The target is an alkaline proteinase inhibitor/outer membrane lipoprotein Omp19 domain-containing protein from Hyphomicrobiales.

Target sequence: MSVARLLRTCFIQAPLIPFAMLAALSAEPAGADEPLAKVIADGKPWEMFVVKRRASNILVFRPDGGGTISDGLASIHPTWRAVPGGICVRPKPGDAERCLDLARTKDGIAASQNGRTVWVLKR

Starting nanobody, numbered sequentially like the target: QVQLQESGGGLVQAGGSLRLSCAASGSIGSSFRIGWYRQAPGKQRELVAHSVGNGTPRYADSVKGRFTISRDNAKNTVYLQMNSLKPEDTAVYYCNAIRANAGTGVTTYWGQGTQVTVSS

Predicted complex (target, then binder):
């Protein structure tokens, strides 16, 4: 999973805070509606349908950046962080982050990588 | 605490049918993930069928079209209807339920298992 495509460039010296000459960087672009990552991470359960496996786990992400994912046989305790338009998840300590774009659908929240849906979160 | 107890297993000829039941000692609610797993001798336990609440049931490819999971919330009971049984369906079948708890993560419940043996 490449982290590089997860960074959304913030732009601008926001139009325009005329006063802050030394703060050249601007506010970032839109696309982070009250981020779906934070909608997901409310400490309550989601059905996590894993498209490739055609099976659902239970996912709980918490506001503190922790979580639990369980498939009934085992549980893991990932960490997560919000990024513009998405979420990055580290399944276990030492694992690489997996970063996914998030979008609402009529069935829930779709999480996608490279334009392909990998999870659908349903409630 | 929820306790799960399976029943309905037994010996059946290939092509036959069985219905497994999983009685829960407490409300299993619509927010539970319920599932059936099976384990044949010398193999890992595998997911056979599951659903979350009233959502769409999901099935392993090896049983799709032959098995149906359902639940009766009034009886706190989960069912697995197994049709067109094959010898390779021979296994101990386990009922499983996962409940998410606010602030504590998830709690997983297992039944004791019921043997299904399909003779050729």
């Amino acid at each position: 999973m490449s982290v590089a495509r997860l960074l959304r460039t913030c732009f601008i010296q926001a139009p325009l805070i005329p006063f802050a000459m030394l703060a050249a960087l601007s506010a970032e672009p839109a696309g982070a509606d009250e981020p779906l990552a934070k909608v997901i991470a409310d400490g309550k359960p989601w059905e996590m349908f894993v498209v490739k496996r055609r099976a659902s786990n239970i996912l709980v992400f918490r506001p503190d950046g922790g979580g639990t994912i369980s498939d009934g046989l085992a549980s893991i305790h990932p960490t997560w962080r919000a990024v513009p338009g998405g979420i990055c998840v580290r399944p276990k300590p030492g694992d690489a982050e997996r970063c996914l774009d998030l979008a609402r659908t009529k069935d829930g929240i779709a999480a996608s990588q490279n334009g392909r849906t990998v999870w659908v979160l349903k409630r | 605490q929820v306790q799960l107890q399976e029943s309905g297993g037994g010996l059946v000829q290939a092509g036959g049918s069985l219905r497994l039941s999983c009685a829960a000692s407490g409300s299993i609610g619509s927010s539970f993930r319920i599932g059936w797993y099976r384990q044949a001798p010398g193999k890992q336990r595998e997911l056979v069928a599951h659903s979350v609440g009233n959502g769409t049931p999901r099935y392993a490819d090896s049983v799709k079209g032959r098995f149906t999971i359902s639940r009766d919330n009034a009886k706190n009971t989960v069912y697995l209807q197994m049709n067109s049984l094959k010898p390779e369906d021979t296994a101990v079948y386990y009922c499983n339920a996962i409940r998410a708890n606010a602030g504590t993560g998830v709690t997983t419940y297992w039944g004791q298992g019921t043997q299904v043996t399909v003779s050729s």

All structures and binding effects here, however plausible, are computed rather than measured.

## Mutant 1

What does I98Y in the binder's CDR3 do?

Prediction: The modelled interaction gets weaker. I98 packs against target I58 and G72, whereas the tyrosine mutant has no reliable placement. The ring may be too bulky here.

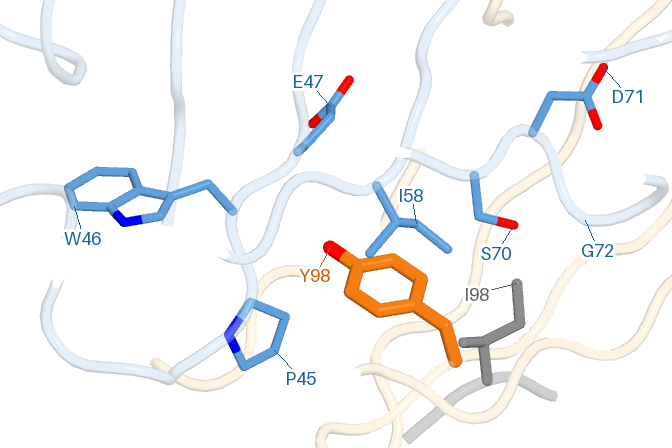
I98Y near target I58 and G72, with the old side chain gray, the new one orange and target residues blue. Here and below, any dashes link polar atoms that lie close in one sampled model; the text counts only contacts that most of the models share.

## Mutant 2

How does V52I in CDR2 fare?

Prediction: It underperforms in silico. V52 rests on target E47 and I58, and adding just one carbon leaves the binding mode uncertain, which suggests a close fit.

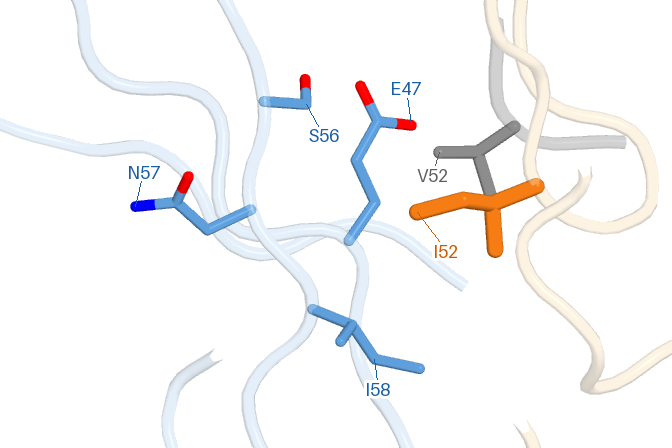
V52I beside target E47 and I58.

## Mutant 3

What if R33K in CDR1 accompanies V52I and R58N in CDR2?

Prediction: The combination is computed to be unfavorable. Binder R33 hydrogen-bonds to the backbone of target S56 and touches target I58, while binder R58 lies on target F49. The mutant docks unconvincingly, but V52I alone does too, so the other edits cannot be judged.

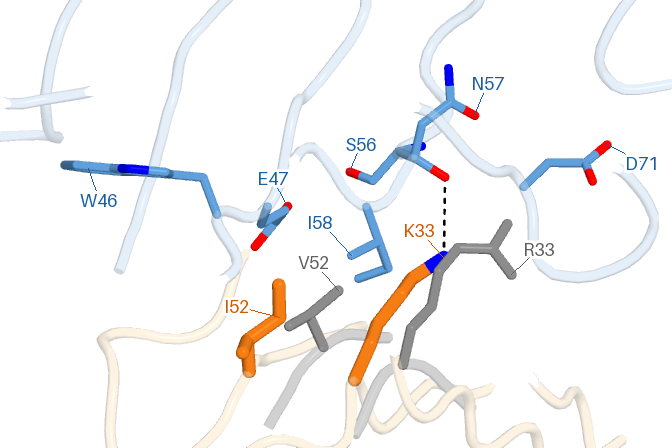
R33K and V52I near target E47, S56 and I58.

## Mutant 4

What follows from V52T?

Prediction: A predicted loss, with no dependable pose. Threonine keeps valine's branched shape but replaces a methyl with a hydroxyl, so the contact with target E47 and I58 may need nonpolar character as well as the right size.

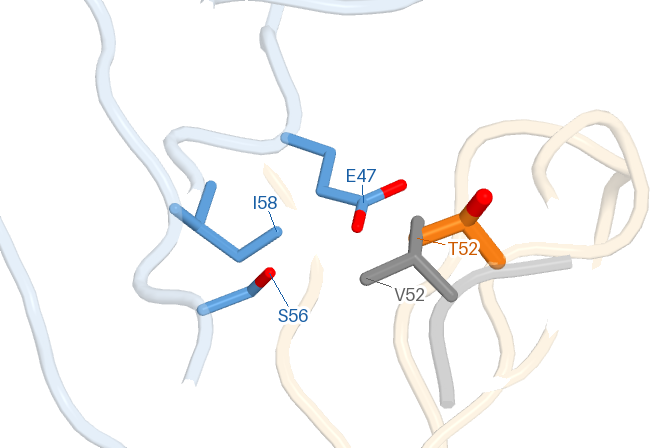
V52T beside target E47 and I58.

## Mutant 5

How does R58D fare with the CDR3 edits I98K and G103T?

Prediction: The set is predicted to be damaging, and its orientation is unresolved. Aspartate could attract target K122 but offers target F49 little surface. Lysine brings charge to the nonpolar contact with target I58, and threonine enlarges a residue that grazes target G43. Their effects cannot be separated.

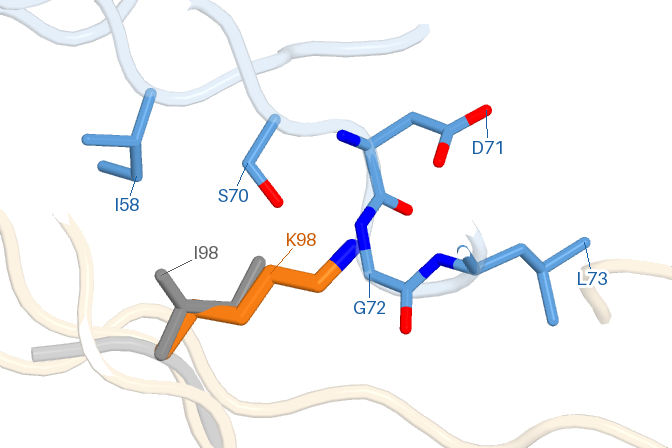
I98K near target I58 and G72, overlaid on the earlier pose.

## Mutant 6

What happens with H50G in CDR2?

Prediction: It is computed to be unfavorable. H50 packs against target A55 and S56 and hydrogen-bonds to the latter's backbone. Glycine has no side chain for either job, which probably explains why no clear complex emerges.

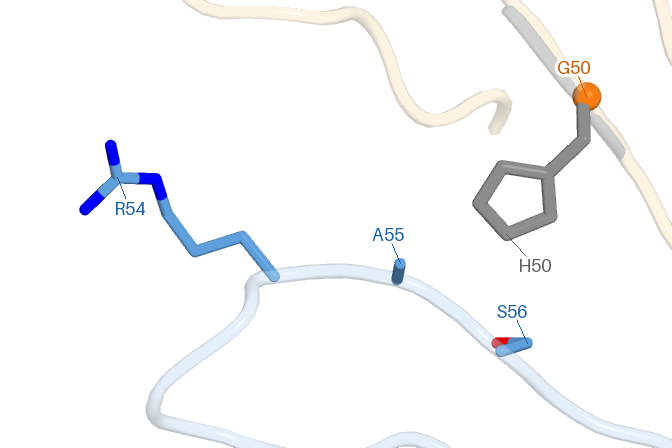
H50G near target A55 and S56, overlaid on the earlier pose.

## Mutant 7

What is the effect of R58M?

Prediction: The mutant underperforms in silico and lacks a trustworthy pose. Binder R58 covers target F49 but sits near the like-charged target K122. Methionine removes that repulsion, so the loss suggests that arginine's flat guanidinium group is worth more than its charge costs.

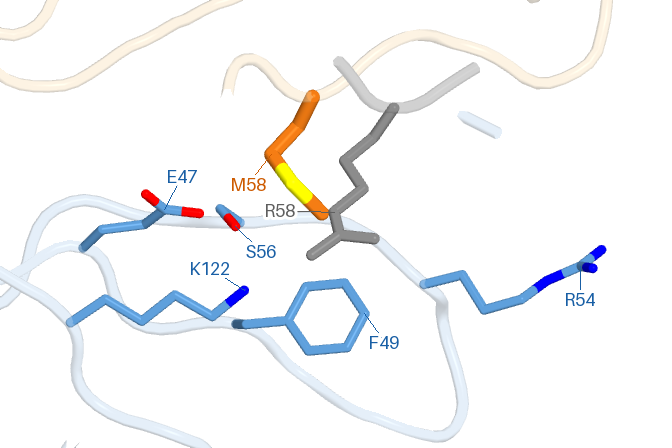
R58M near target F49 and K122.

## Mutant 8

How does G105N in CDR3 fare?

Prediction: The modelled interaction gets stronger. G105 only brushes target T68, and N105 makes no lasting contact, but neighboring binder T104 now packs against target R62. Replacing a flexible glycine may reshape the loop. G105N enters the working design.

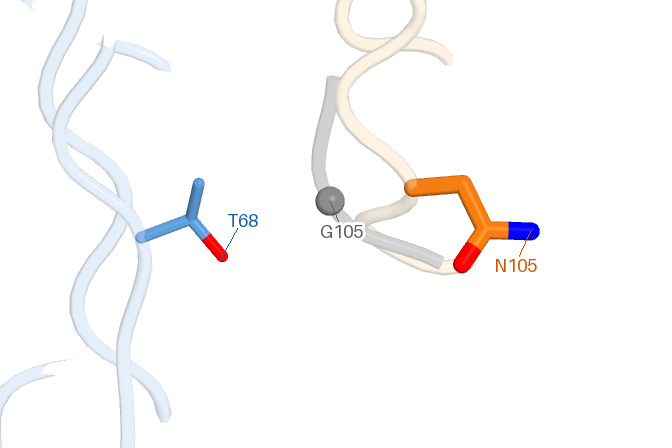
G105N near target T68.

## Mutant 9

What does T104R in CDR3 do?

Prediction: It is predicted to be severely damaging. T104 lies against target R62, and the arginine mutant finds no settled position. A long, positive side chain may both crowd and repel that target residue.

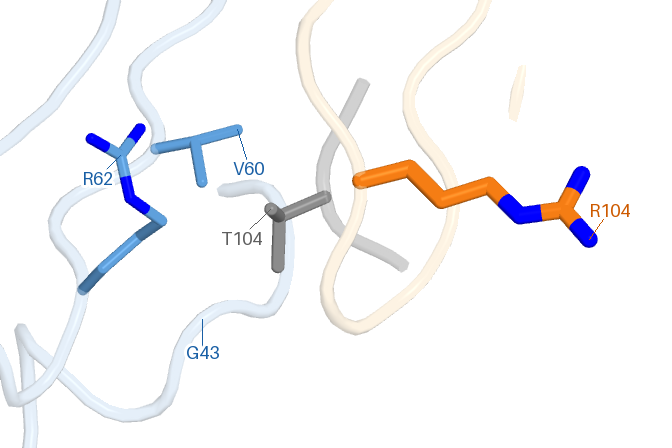
T104R near target G43 and R62.

## Mutant 10

What comes of V52L?

Prediction: A large predicted loss. Leucine is nonpolar like valine, but longer and branched farther out, and the pose becomes doubtful. Hydrophobicity alone seems insufficient beside target E47 and I58.

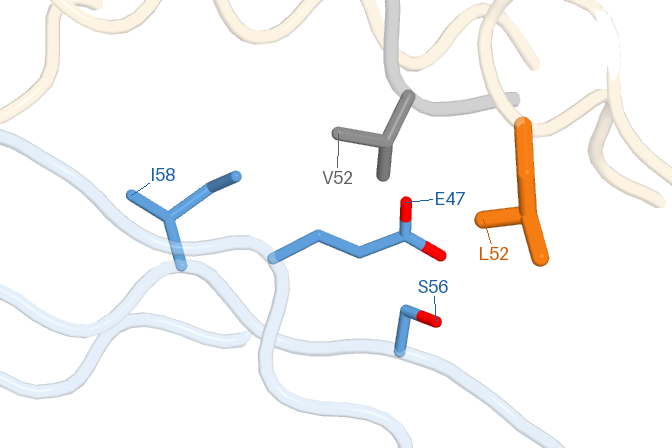
V52L beside target E47 and I58.

## Mutant 11

How does F32A in CDR1 fare?

Prediction: It outperforms the working design in silico. Neither side chain touches the target consistently, so the contacts at this position do not explain the gain. Elsewhere, binder W110 packs on target G72 and regains a hydrogen bond to its backbone, perhaps through a shift in seating. F32A is carried forward.

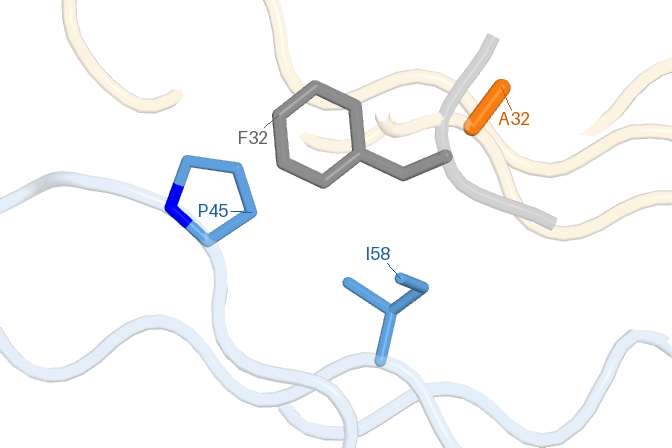
F32A with target P45 and I58.

## Mutant 12

What follows from T104I?

Prediction: The modelled interaction weakens. T104 touches target R62, whereas I104 keeps no stable contact. A small polar side chain may suit this charged neighbor better than a larger hydrophobic one.

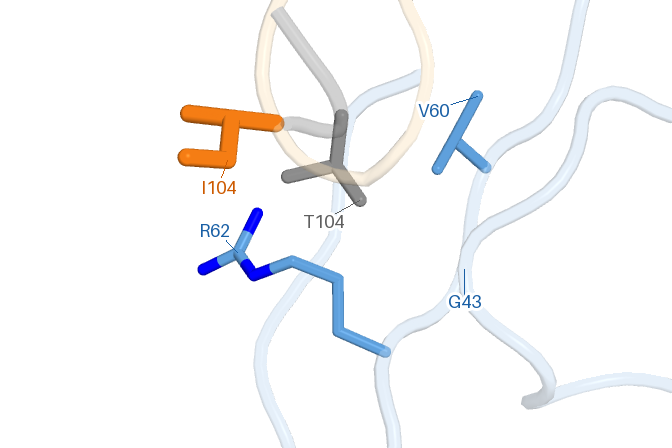
T104I near target V60 and R62.

## Mutant 13

What happens with R33Q?

Prediction: It is computed to be highly unfavorable. In the working design, R33 hydrogen-bonds to the backbones of target S56 and D71 and packs along target N57 and I58. Glutamine is shorter, with fewer hydrogen-bond donors, and probably cannot span these sites. Its mutant has no credible pose.

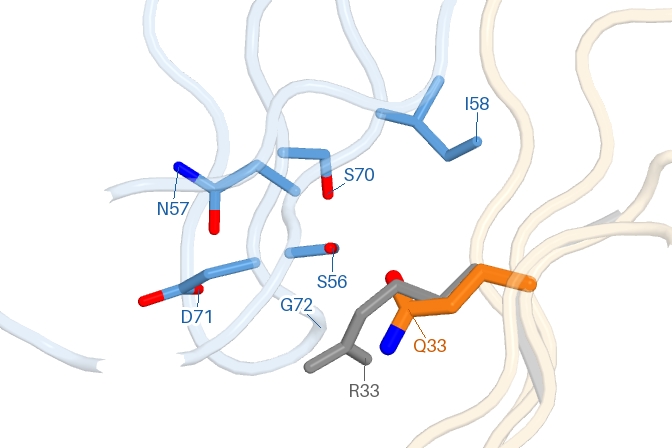
R33Q near target S56, I58 and D71, overlaid on the earlier pose.

## Mutant 14

How do R33K, R58S and I98V fare together?

Prediction: They underperform badly in silico, leaving the placement uncertain. Lysine lacks the forked tip with which R33 can bridge target S56 and D71. Serine offers target F49 little cover, and valine trims a side chain that touches target I58 and S70 to G72. Any of these could contribute.

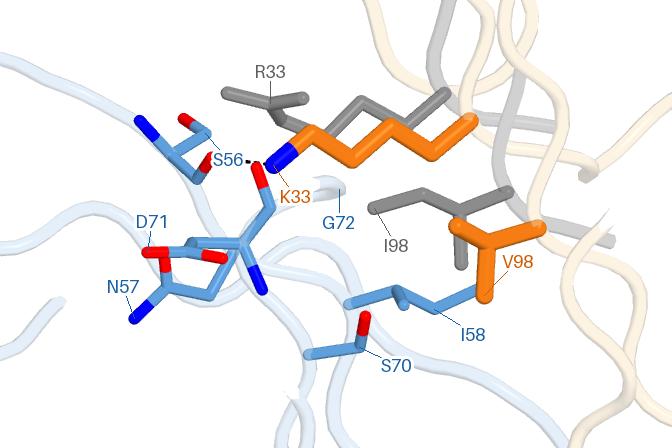
R33K and I98V near target S56, I58 and D71.

## Mutant 15

What does N96G at the base of CDR3 do?

Prediction: The modelled interaction gets much weaker, with no well-defined pose. N96 makes only glancing contact with target G72, which hardly explains so large an effect. Glycine may loosen the foundation of the loop.

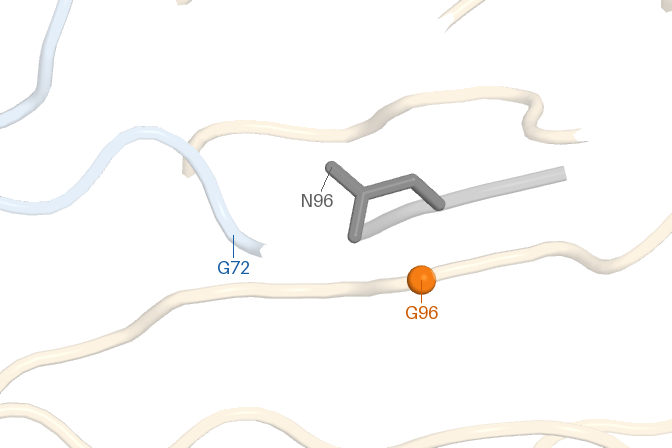
N96G near target G72.

## Mutant 16

What is the effect of V52K?

Prediction: It is predicted to be very damaging. V52 now packs against target E47, whose charge might seem to invite lysine, yet no convincing complex results. As with the other replacements, losing valine's compact nonpolar shape is a likely cause.

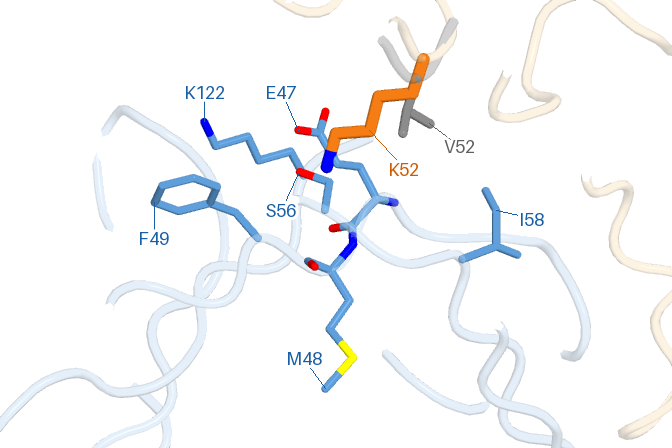
V52K near target E47 and F49, overlaid on the earlier pose.

## Mutant 17

What if S31D in CDR1 accompanies V106L and T108N in CDR3?

Prediction: A large predicted gain. S31 only skims target P45 and I58, whereas D31 packs on P45. L106 keeps valine's contacts with target V60 and T68 and also reaches target I58, plausibly covering more nonpolar surface. N108 stays against target G72 and adds a hydrogen bond to its backbone, a job that suits an amide. No edit can be credited alone, and all three join the working design.

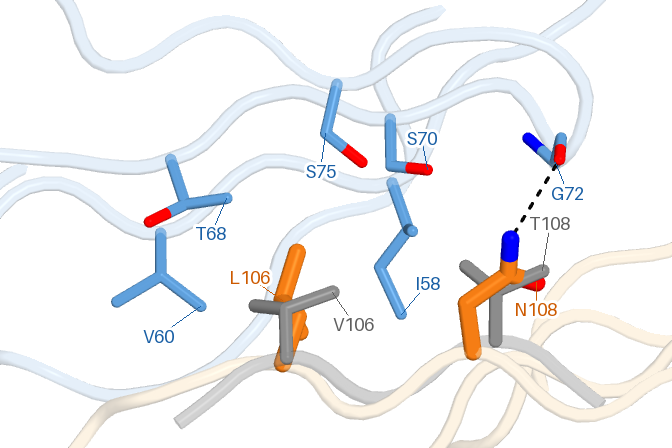
V106L and T108N near target I58, V60, T68 and G72.

## Mutant 18

How do V52T, T104D and N108D fare together?

Prediction: They are computed to be strongly unfavorable, and the binding mode is unclear. V52T, beside target E47, already loses alone. Aspartate replaces T104 against target G43 and R62, where it could in principle pair with the arginine, while D108 lacks the amide donor that probably bonds to target G72. Neither aspartate is tested separately.

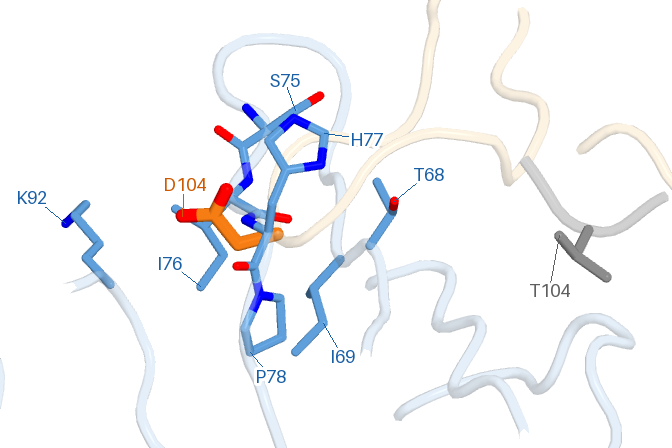
T104D with target T68, H77 and K92, overlaid on the earlier pose.

## What the target wants

The best design is mutant 17, which carries S31D, F32A, G105N, V106L and T108N. It far outperforms the starting nanobody in silico, with a confidently modelled interface.

Final sequence: QVQLQESGGGLVQAGGSLRLSCAASGSIGSDARIGWYRQAPGKQRELVAHSVGNGTPRYADSVKGRFTISRDNAKNTVYLQMNSLKPEDTAVYYCNAIRANAGTNLTNYWGQGTQVTVSS

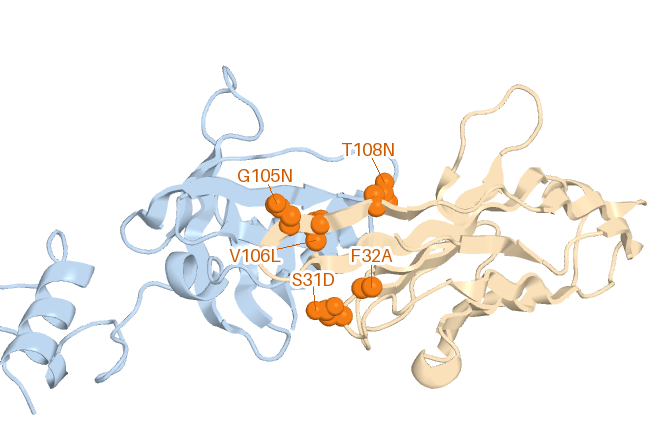
The final complex, with the target pale blue, the binder pale orange and side chains that differ from the start as orange spheres.

The predictions favor hydrogen bonds to the target's backbone. Binder R33 and H50 engage target S56, binder R33 and Y37 engage target D71, and binder N108 and W110 engage target G72. Around these, they favor aliphatic packing: binder I98 and L106 on target I58, and binder V52 on target E47.

At the edges, the models favor keeping binder R58 on target F49 and a small polar T104 by target R62. Binder D31 and A100 rest on target P45. Framework residues Y37, R45 and W110 surround target L73, and binder D61 forms a salt bridge with target R54, though none of these framework positions is varied. Binder A32 and N105 appear to help indirectly.

The predictions argue against glutamine at binder position 33, glycine at 50 or 96, methionine at 58, tyrosine at 98, arginine or isoleucine at 104, and every tested replacement of V52. They also warn against judging by charge alone, since neither removing a like charge near target K122 nor offering an opposite one to target E47 brings a predicted gain.